Researcher: The target is the sulfur carrier subunit of molybdopterin synthase. What sort of site does our 77-residue minibinder face?

Modeller: A patch of strands and loops, largely hydrophobic, with several charged residues and the C-terminal tail alongside. All structures and binding effects discussed here are computed predictions rather than measurements.

Researcher: The target sequence is: MTSIPKPPQGQFRVLYFAGASSFTGKDEEAWPAPLHLSKLFAELESKYPGIQAKILDSCLVTLNLDYVDVPDAGDANGPVIQEADEVAIIPPVSSG

The binder starts as: GFERLVKRLEKLVEKVAEENPEIGRELRSAFNELIRRLRRISEREGMRYVTFFIRLIKKVPAETVLDVMEQFVKRLQ

The two are predicted to dock like this:
């Protein structure tokens, strides 16, 4: 019987696909909410040095299955990632 | 509705599977299982998943589509 964890209170999930999964060593990860979408890439780079240049510059990003443009750092426009949201990082090329 | 979107995705999956015979069986199988699981959740959420894949299959290689589809099948238990 596989246990499916419920979303932690106060957190959102990042789903890592293809090369992003290989780079981070994870299929998914919980992160503290709220977080402005424009800050997500900097937070990922802080935890996974090199991820921006290797993965994030060319990836598709979704927020709750909606494709989004990630704002530049310092841009206050754009969505705030809330508790229980899911963000997917989908590089266009599978490494394999 | 949901069934109309499923038909759109099915046509795209079949085209991609034909173009990529090495993974075609796996892709068709993952698609069928995905749809089976989406029928068990709300229609609104199911349509969100199908719309997501319709856009994905046009943007990424077939191997990536398969990977993403298999991962969501696992999560939709």
């Amino acid at each position: 019987m596989t246990s499916i964890p419920k979303p932690p209170q106060g957190q959102f999930r990042v789903l890592y696909f293809a090369g992003a999964s290989s780079f981070t060593g994870k299929d998914e990860e919980a992160w503290p909410a709220p977080l402005h979408l424009s800050k997500l890439f900097a937070e990922l780079e802080s935890k996974y040095p090199g991820i921006q240049a290797k993965i994030l510059d060319s990836c598709l990003v979704t927020l709750n299955l909606d494709y989004v443009d990630v704002p530049d750092a310092g841009d206050a426009n754009g969505p705030v990632i809330q508790e229980a949201d899911e963000v997917a990082i989908i590089p266009p090329v599978s490494s394999g | 509705g949901f069934e109309r979107l499923v038909k759109r995705l099915e046509k795209l999956v079949e085209k991609v599977a034909e173009e990529n015979p090495e993974i075609g069986r796996e892709l068709r199988s993952a698609f069928n299982e995905l749809i089976r699981r989406l029928r068990r959740i709300s229609e609104r959420e199911g349509m969100r998943y199908v719309t997501f894949f319709i856009r994905l299959i046009k943007k990424v290689p077939a191997e990536t589509v398969l990977d993403v589809m298999e991962q969501f099948v696992k999560r939709l238990q």

Each variant is made from the best design so far, the parent sequence. Binder K59, in helix 3, rests against target L60. Predict the effect of K59→M on complex formation.

Modeller: It is predicted to leave complex formation about the same. Methionine keeps target L60 and adds target Y67, apparently to little benefit. K59 stays.

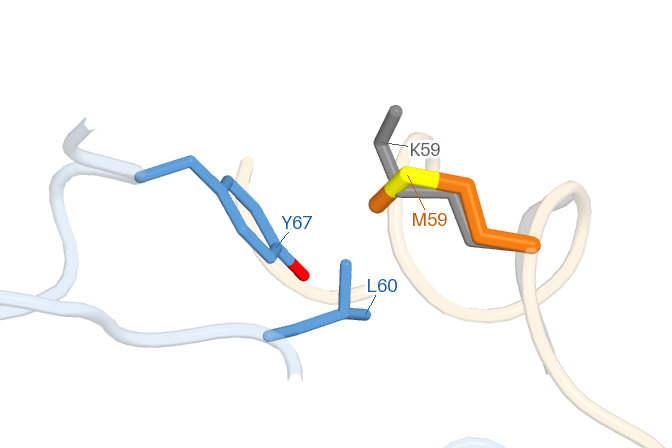
K59→M beside target L60 and Y67, with the old side chain gray, the new one orange and target residues blue. Dashes in these pictures mark polar contacts in a single prediction; the discussion ignores those that don't recur across predictions.

Researcher: Binder T64, in helix 4, only grazes target I90 through S94. Would T64→V make the binder better?

Modeller: Probably, yes. Valine settles against target V93 and S94. Replacing a hydroxyl with a methyl group keeps the shape and likely suits this mostly nonpolar stretch. V64 enters the parent sequence.

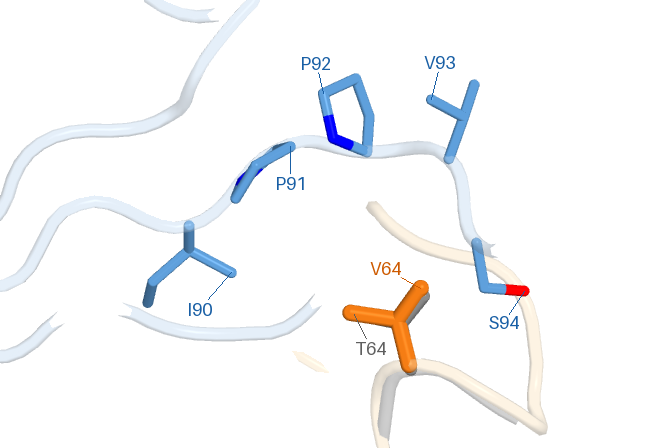
T64→V with target I90, P91, P92, V93 and S94.

Researcher: Binder F52, in helix 3, contacts target T62, L65, Y67 and I90, and its backbone hydrogen-bonds to that tyrosine. Does F52→M give a stronger or weaker binder?

Modeller: Neither; predicted binding is comparable. Methionine keeps target L65, Y67 and the hydrogen bond, so a flexible hydrophobic chain seems an adequate substitute. The parent sequence is unchanged.

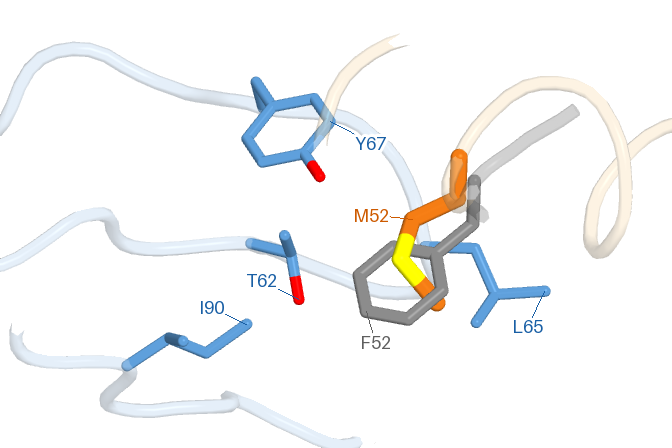
F52→M with target T62, L65, Y67 and I90.

Researcher: At that same position, what does F52→I do to complex formation?

Modeller: Complex formation is predicted to be strongly disfavoured, and no reliable bound arrangement emerges. Unlike phenylalanine and methionine, isoleucine branches next to the backbone, which may fit poorly here. F52 stays.

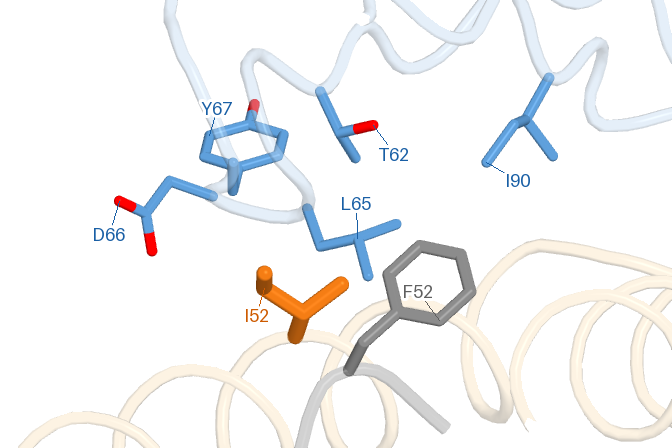
F52→I with target T62, L65, D66, Y67 and I90.

Researcher: Binder L56, in helix 3, touches target I90 and bonds through its backbone to target Y67. Binder R75, in helix 4, lies on target L15, near target R13, and forms salt bridges with target E28 and E86. Would L56→I with R75→K be better?

Modeller: Probably not; it looks far worse and is dropped. I56 touches target Y67 but loses both earlier interactions, and binder F52 loses its hold on that tyrosine. K75 keeps only the target E86 bridge, still near the like charge. Either mutation could be responsible.

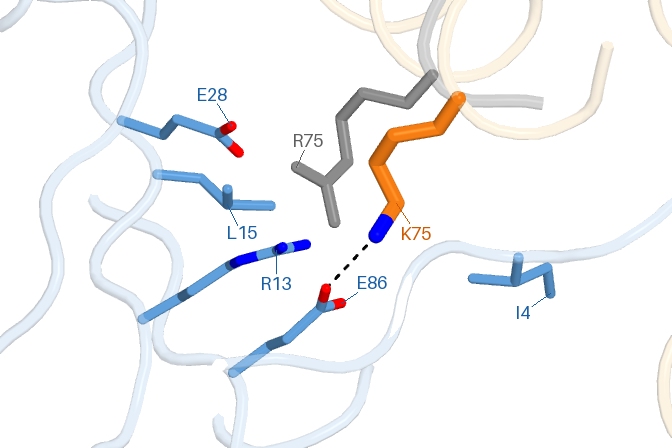
R75→K with target I4, R13, L15, E28 and E86.

Researcher: Binder V60, in the loop between helices 3 and 4, leans on target P92. Is V60→T stronger or weaker?

Modeller: Neither, as modelled. Threonine only brushes target L60 and P92, suggesting that valine's contact contributes little. V60 stays.

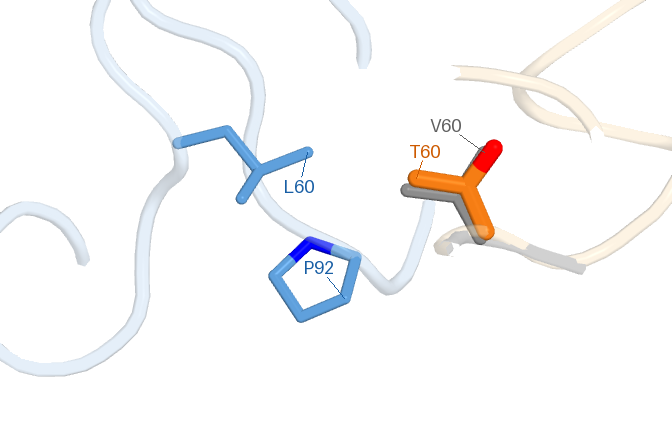
V60→T with target L60 and P92.

Researcher: Return to binder R75, with its two salt bridges and its contact with target L15. Predict the outcome of R75→I.

Modeller: Complex formation is predicted to be disfavoured. Isoleucine meets target I4 and L15, but this short nonpolar chain probably cannot make up for losing the target's glutamates. R75 stays.

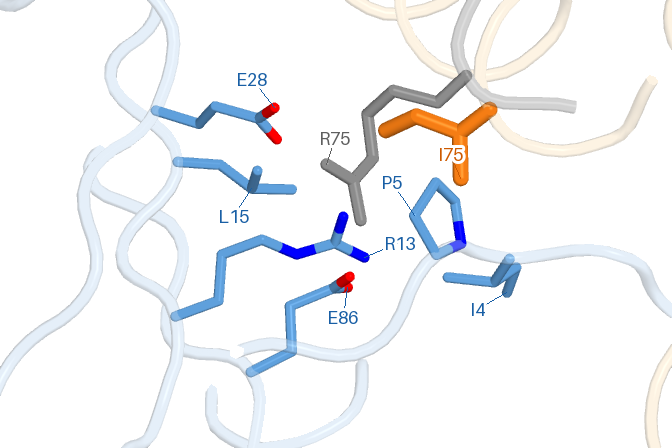
R75→I with target I4, R13, L15, E28 and E86.

Researcher: Binder F72, in helix 4, sits on target L15 and F17, while binder F52 spans target T62, L65, Y67 and I90. Would F52→M with F72→Y improve the binder?

Modeller: Probably, yes. M52 keeps its packing and backbone bond with target Y67, while Y72 holds target L15 and F17 and also reaches L65. Since F52→M alone changes little, the tyrosine is the likelier source of the gain. Both join the parent sequence.

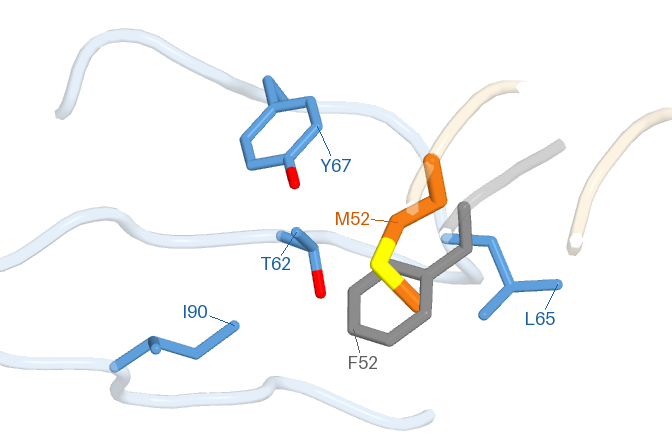
F52→M with target T62, L65, Y67 and I90.

Researcher: Binder L12, in helix 1, has no lasting target contact, and binder M52 holds target Y67. Is L12→K with M52→F stronger or weaker?

Modeller: Neither; expected binding is much as before. K12 also makes no lasting contact, and F52 regains target T62, L65 and I90. Phenylalanine and methionine again seem interchangeable, although the paired mutations could offset each other. L12 and M52 stay.

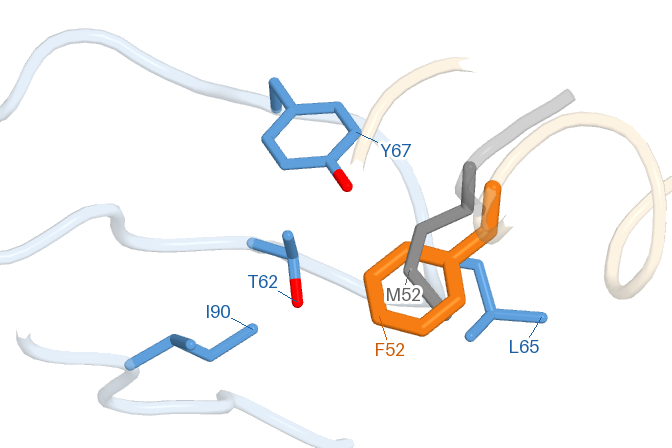
M52→F with target T62, L65, Y67 and I90.

Researcher: Binder L56 engages target Y67 and I90, and binder Y72 covers target L15, F17 and L65. How do L56→S and Y72→F together affect complex formation?

Modeller: It is predicted to be strongly disfavoured. Serine hydrogen-bonds to target Y67 but gives up I90, and F72 loses target L65. Lost hydrophobic packing is a plausible cause, though each mutation's share is unclear. Neither is kept.

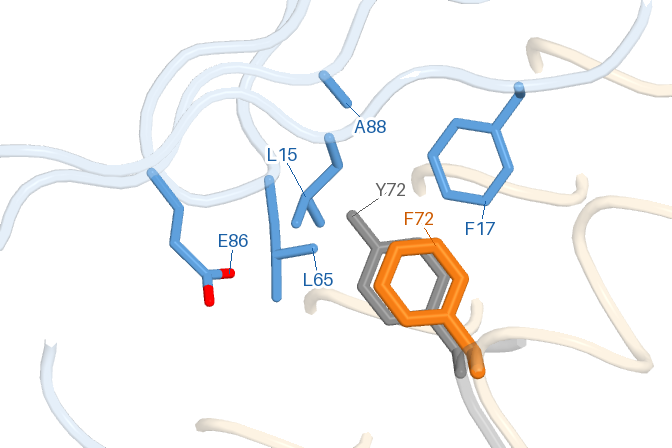
Y72→F with target L15, F17, L65, E86 and A88.

Researcher: Binder R75 now touches target I4 and L15 and pairs with target E28. Would R75→Y make the binder better?

Modeller: Probably not; it looks unchanged. Tyrosine lies against target L15 and E28, and binder Y72 gains a hydrogen bond to target E86. A salt bridge thus seems dispensable here, perhaps because tyrosine, unlike isoleucine, still reaches the acidic patch. R75 stays.

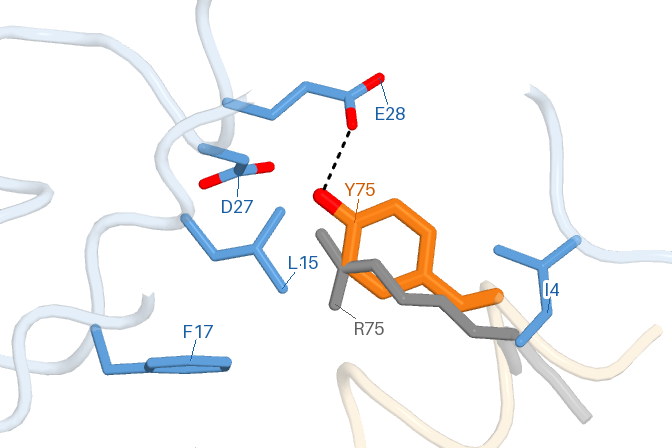
R75→Y with target I4, L15, F17, D27 and E28.

Researcher: Binder R48, in helix 3, bonds to the backbone of target N64, touches target L65 and forms a salt bridge with target D66. Is R48→K stronger or weaker?

Modeller: Neither, by prediction. Lysine retains only the contact with target L65, and the contacts don't explain why losing both polar interactions costs so little. R48 stays.

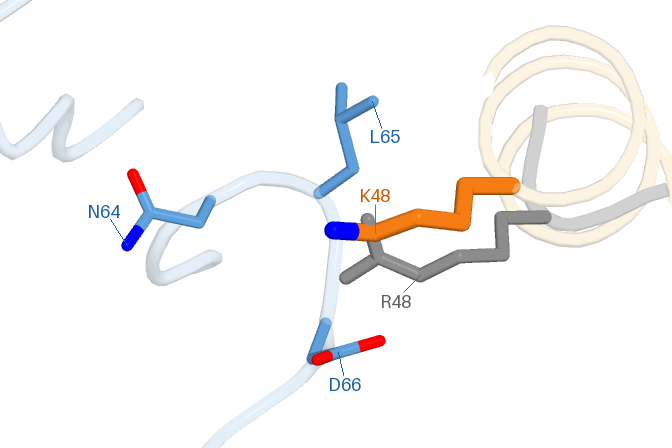
R48→K with target N64, L65 and D66.

Researcher: Binder L56 still touches target I90 and bonds to target Y67. Predict the effect of L56→Y.

Modeller: Complex formation is predicted to be strongly disfavoured. The new ring meets target Y67, but both of leucine's interactions disappear, and binder M52 loses its grip on that same residue. The ring is probably too bulky for helix 3 to seat properly. L56 stays.

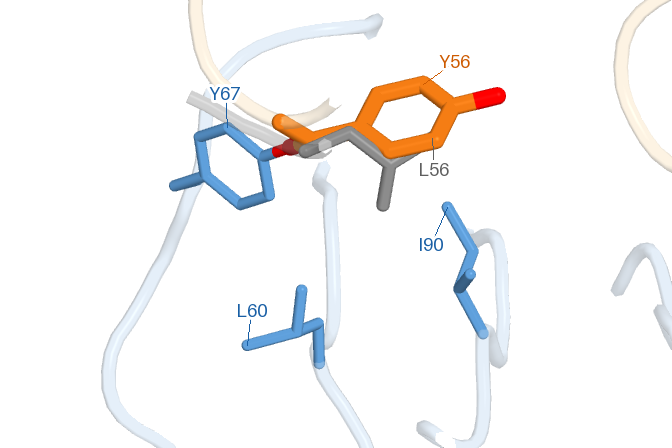
L56→Y with target L60, Y67 and I90.

Researcher: Binder D67, in helix 4, hydrogen-bonds to the backbone of target A18, and binder Y72 covers target L15, F17 and L65. Would D67→F with Y72→W be better?

Modeller: Probably not; it looks far worse. F67 meets target P91 and P92, and W72 meets target F17, L65, A88 and I90. The binder shifts, breaking its R48 bridge to target D66 and its M52 bond to target Y67. The added bulk may force that move. Neither mutation is kept.

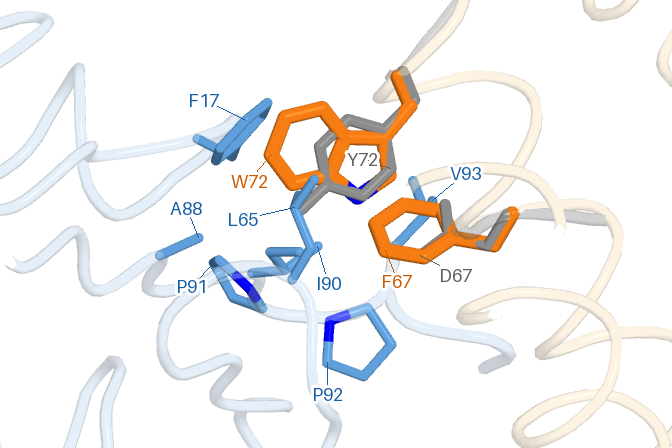
Y72→W and D67→F with target F17, L65, A88, I90, P91 and P92.

Researcher: Binder Q71, in helix 4, rests on target F17. Would you call Q71→N stronger or weaker?

Modeller: Neither; computed binding is comparable. The shorter amide still reaches target F17, which may be enough, and binder Y72 gains a hydrogen bond to target E86. Q71 stays.

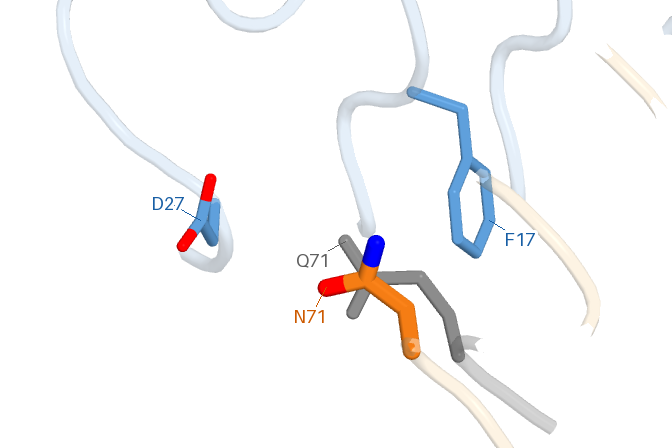
Q71→N with target F17 and D27.

Researcher: Binder Y49, in helix 3, lies against target L65. What does Y49→V do to complex formation?

Modeller: It is predicted to be disfavoured. Valine hardly reaches target L65. Binder V60 loses target P92, and binder Y72 loses target L15 while gaining a bond to target E86. Valine is probably too short to support this part of the interface. Y49 stays.

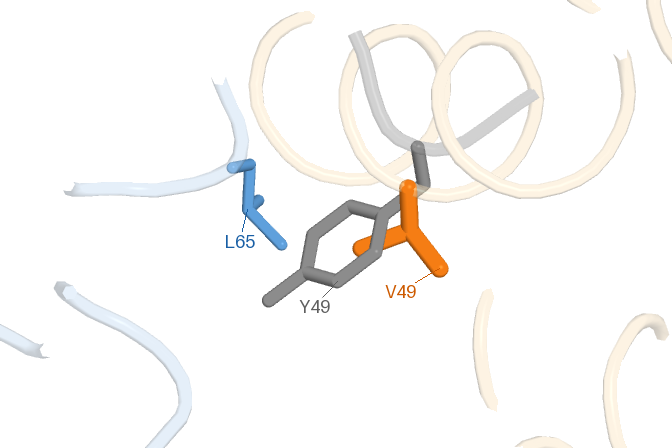
Y49→V with target L65.

Researcher: Binder R48 engages target N64, L65 and D66, while binder P61, in the loop, touches target P92 and S94. Would R48→L with P61→I help?

Modeller: Probably not; it looks far worse, and the binder cannot be placed with confidence. Losing the positive charge could matter, as could losing the proline's restraint on the loop, but this variant cannot separate them. Both mutations are dropped.

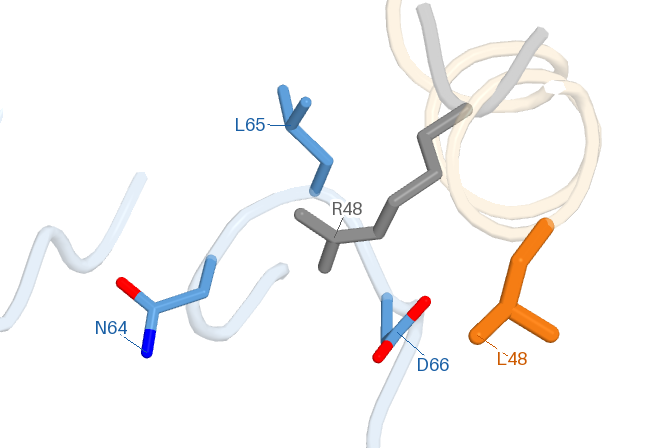
R48→L with target N64, L65 and D66.

Researcher: In helix 4, binder E63 has no consistent target contact, and binder V68 sits on target F17. Is E63→Y with V68→E stronger or weaker?

Modeller: Much weaker, by prediction, with no trustworthy bound structure to inspect. Putting a charge against the ring of target F17 is a plausible cost, though the new tyrosine may contribute. Neither is kept.

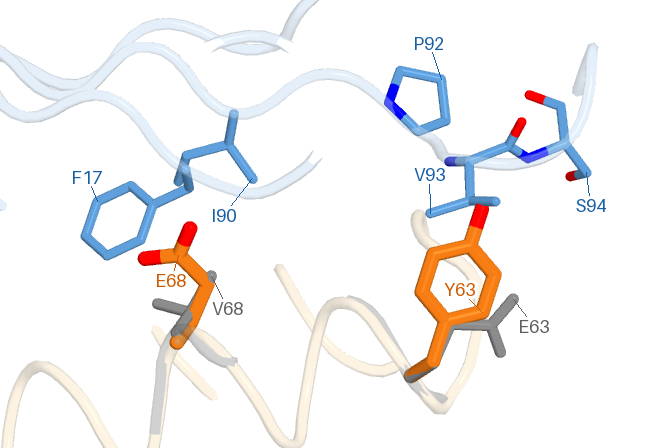
V68→E and E63→Y with target F17, I90, P92, V93 and S94.

Researcher: Binder D67 bonds to the backbone of target A18. Predict the outcome of D67→E.

Modeller: Complex formation is predicted to be favoured. Glutamate instead lies along target S94 and S95, hydrogen-bonding to both the backbone and side chain of the latter. Binder Q71 gains bonds to the backbones of target Y16 and D27, although binder Y72 loses target L65. The extra methylene probably brings the carboxylate within reach of the tail. E67 joins the parent sequence.

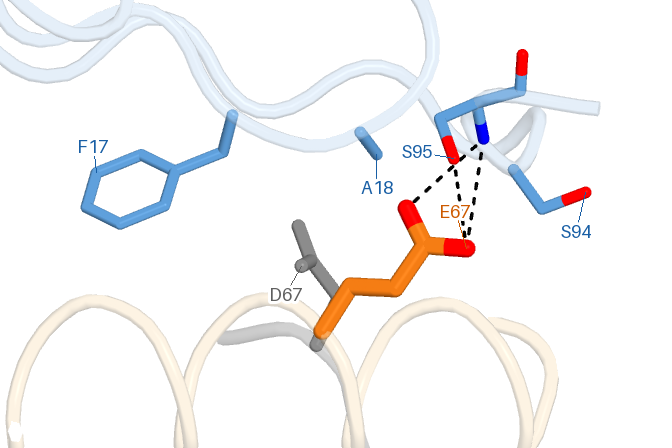
D67→E with target F17, A18, S94 and S95.

Researcher: Which design is best overall?

Modeller: The one carrying F52→M, T64→V, D67→E and F72→Y. It is predicted to be far better than the start, with a confidently modelled interface.

Its sequence is: GFERLVKRLEKLVEKVAEENPEIGRELRSAFNELIRRLRRISEREGMRYVTMFIRLIKKVPAEVVLEVMEQYVKRLQ

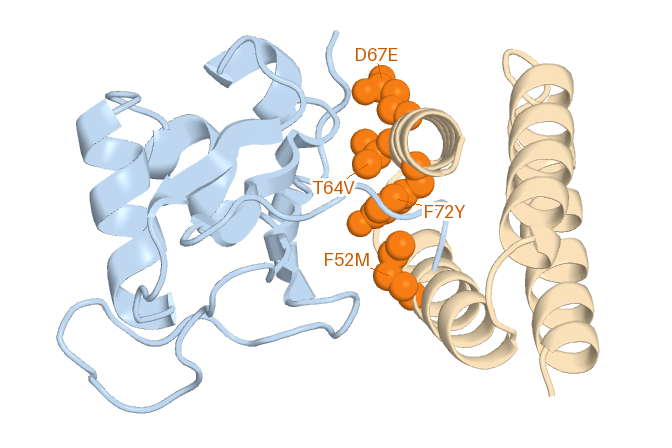
The final complex, with the target pale blue, the binder pale orange and side chains that differ from the start as orange spheres.

Researcher: What does this target want from a binder?

Modeller: The predictions favour two helices with closely fitted hydrophobic side chains and polar contacts around them. On binder helix 3, that means a large residue such as Y49 against target L65, methionine or phenylalanine at 52 against target Y67, and leucine at 56 against target I90. Arginine or lysine serves at 48.

On binder helix 4, they favour valine at 64 and glutamate at 67 for the target's tail, with V68 and Y72 over target F17. Position 75 suits a long side chain with a polar end, arginine or tyrosine, reaching target L15 and E28. Binder positions 59, 60 and 71 tolerate the modest changes tried.

The predictions argue against isoleucine at binder position 52 or 75, tyrosine at 56 and valine at 49. With less certainty, because the mutations come in pairs, they also discourage isoleucine or serine at 56, added aromatic bulk at 67 and 72, a charge at 68, and replacing R48 and P61 with aliphatic residues.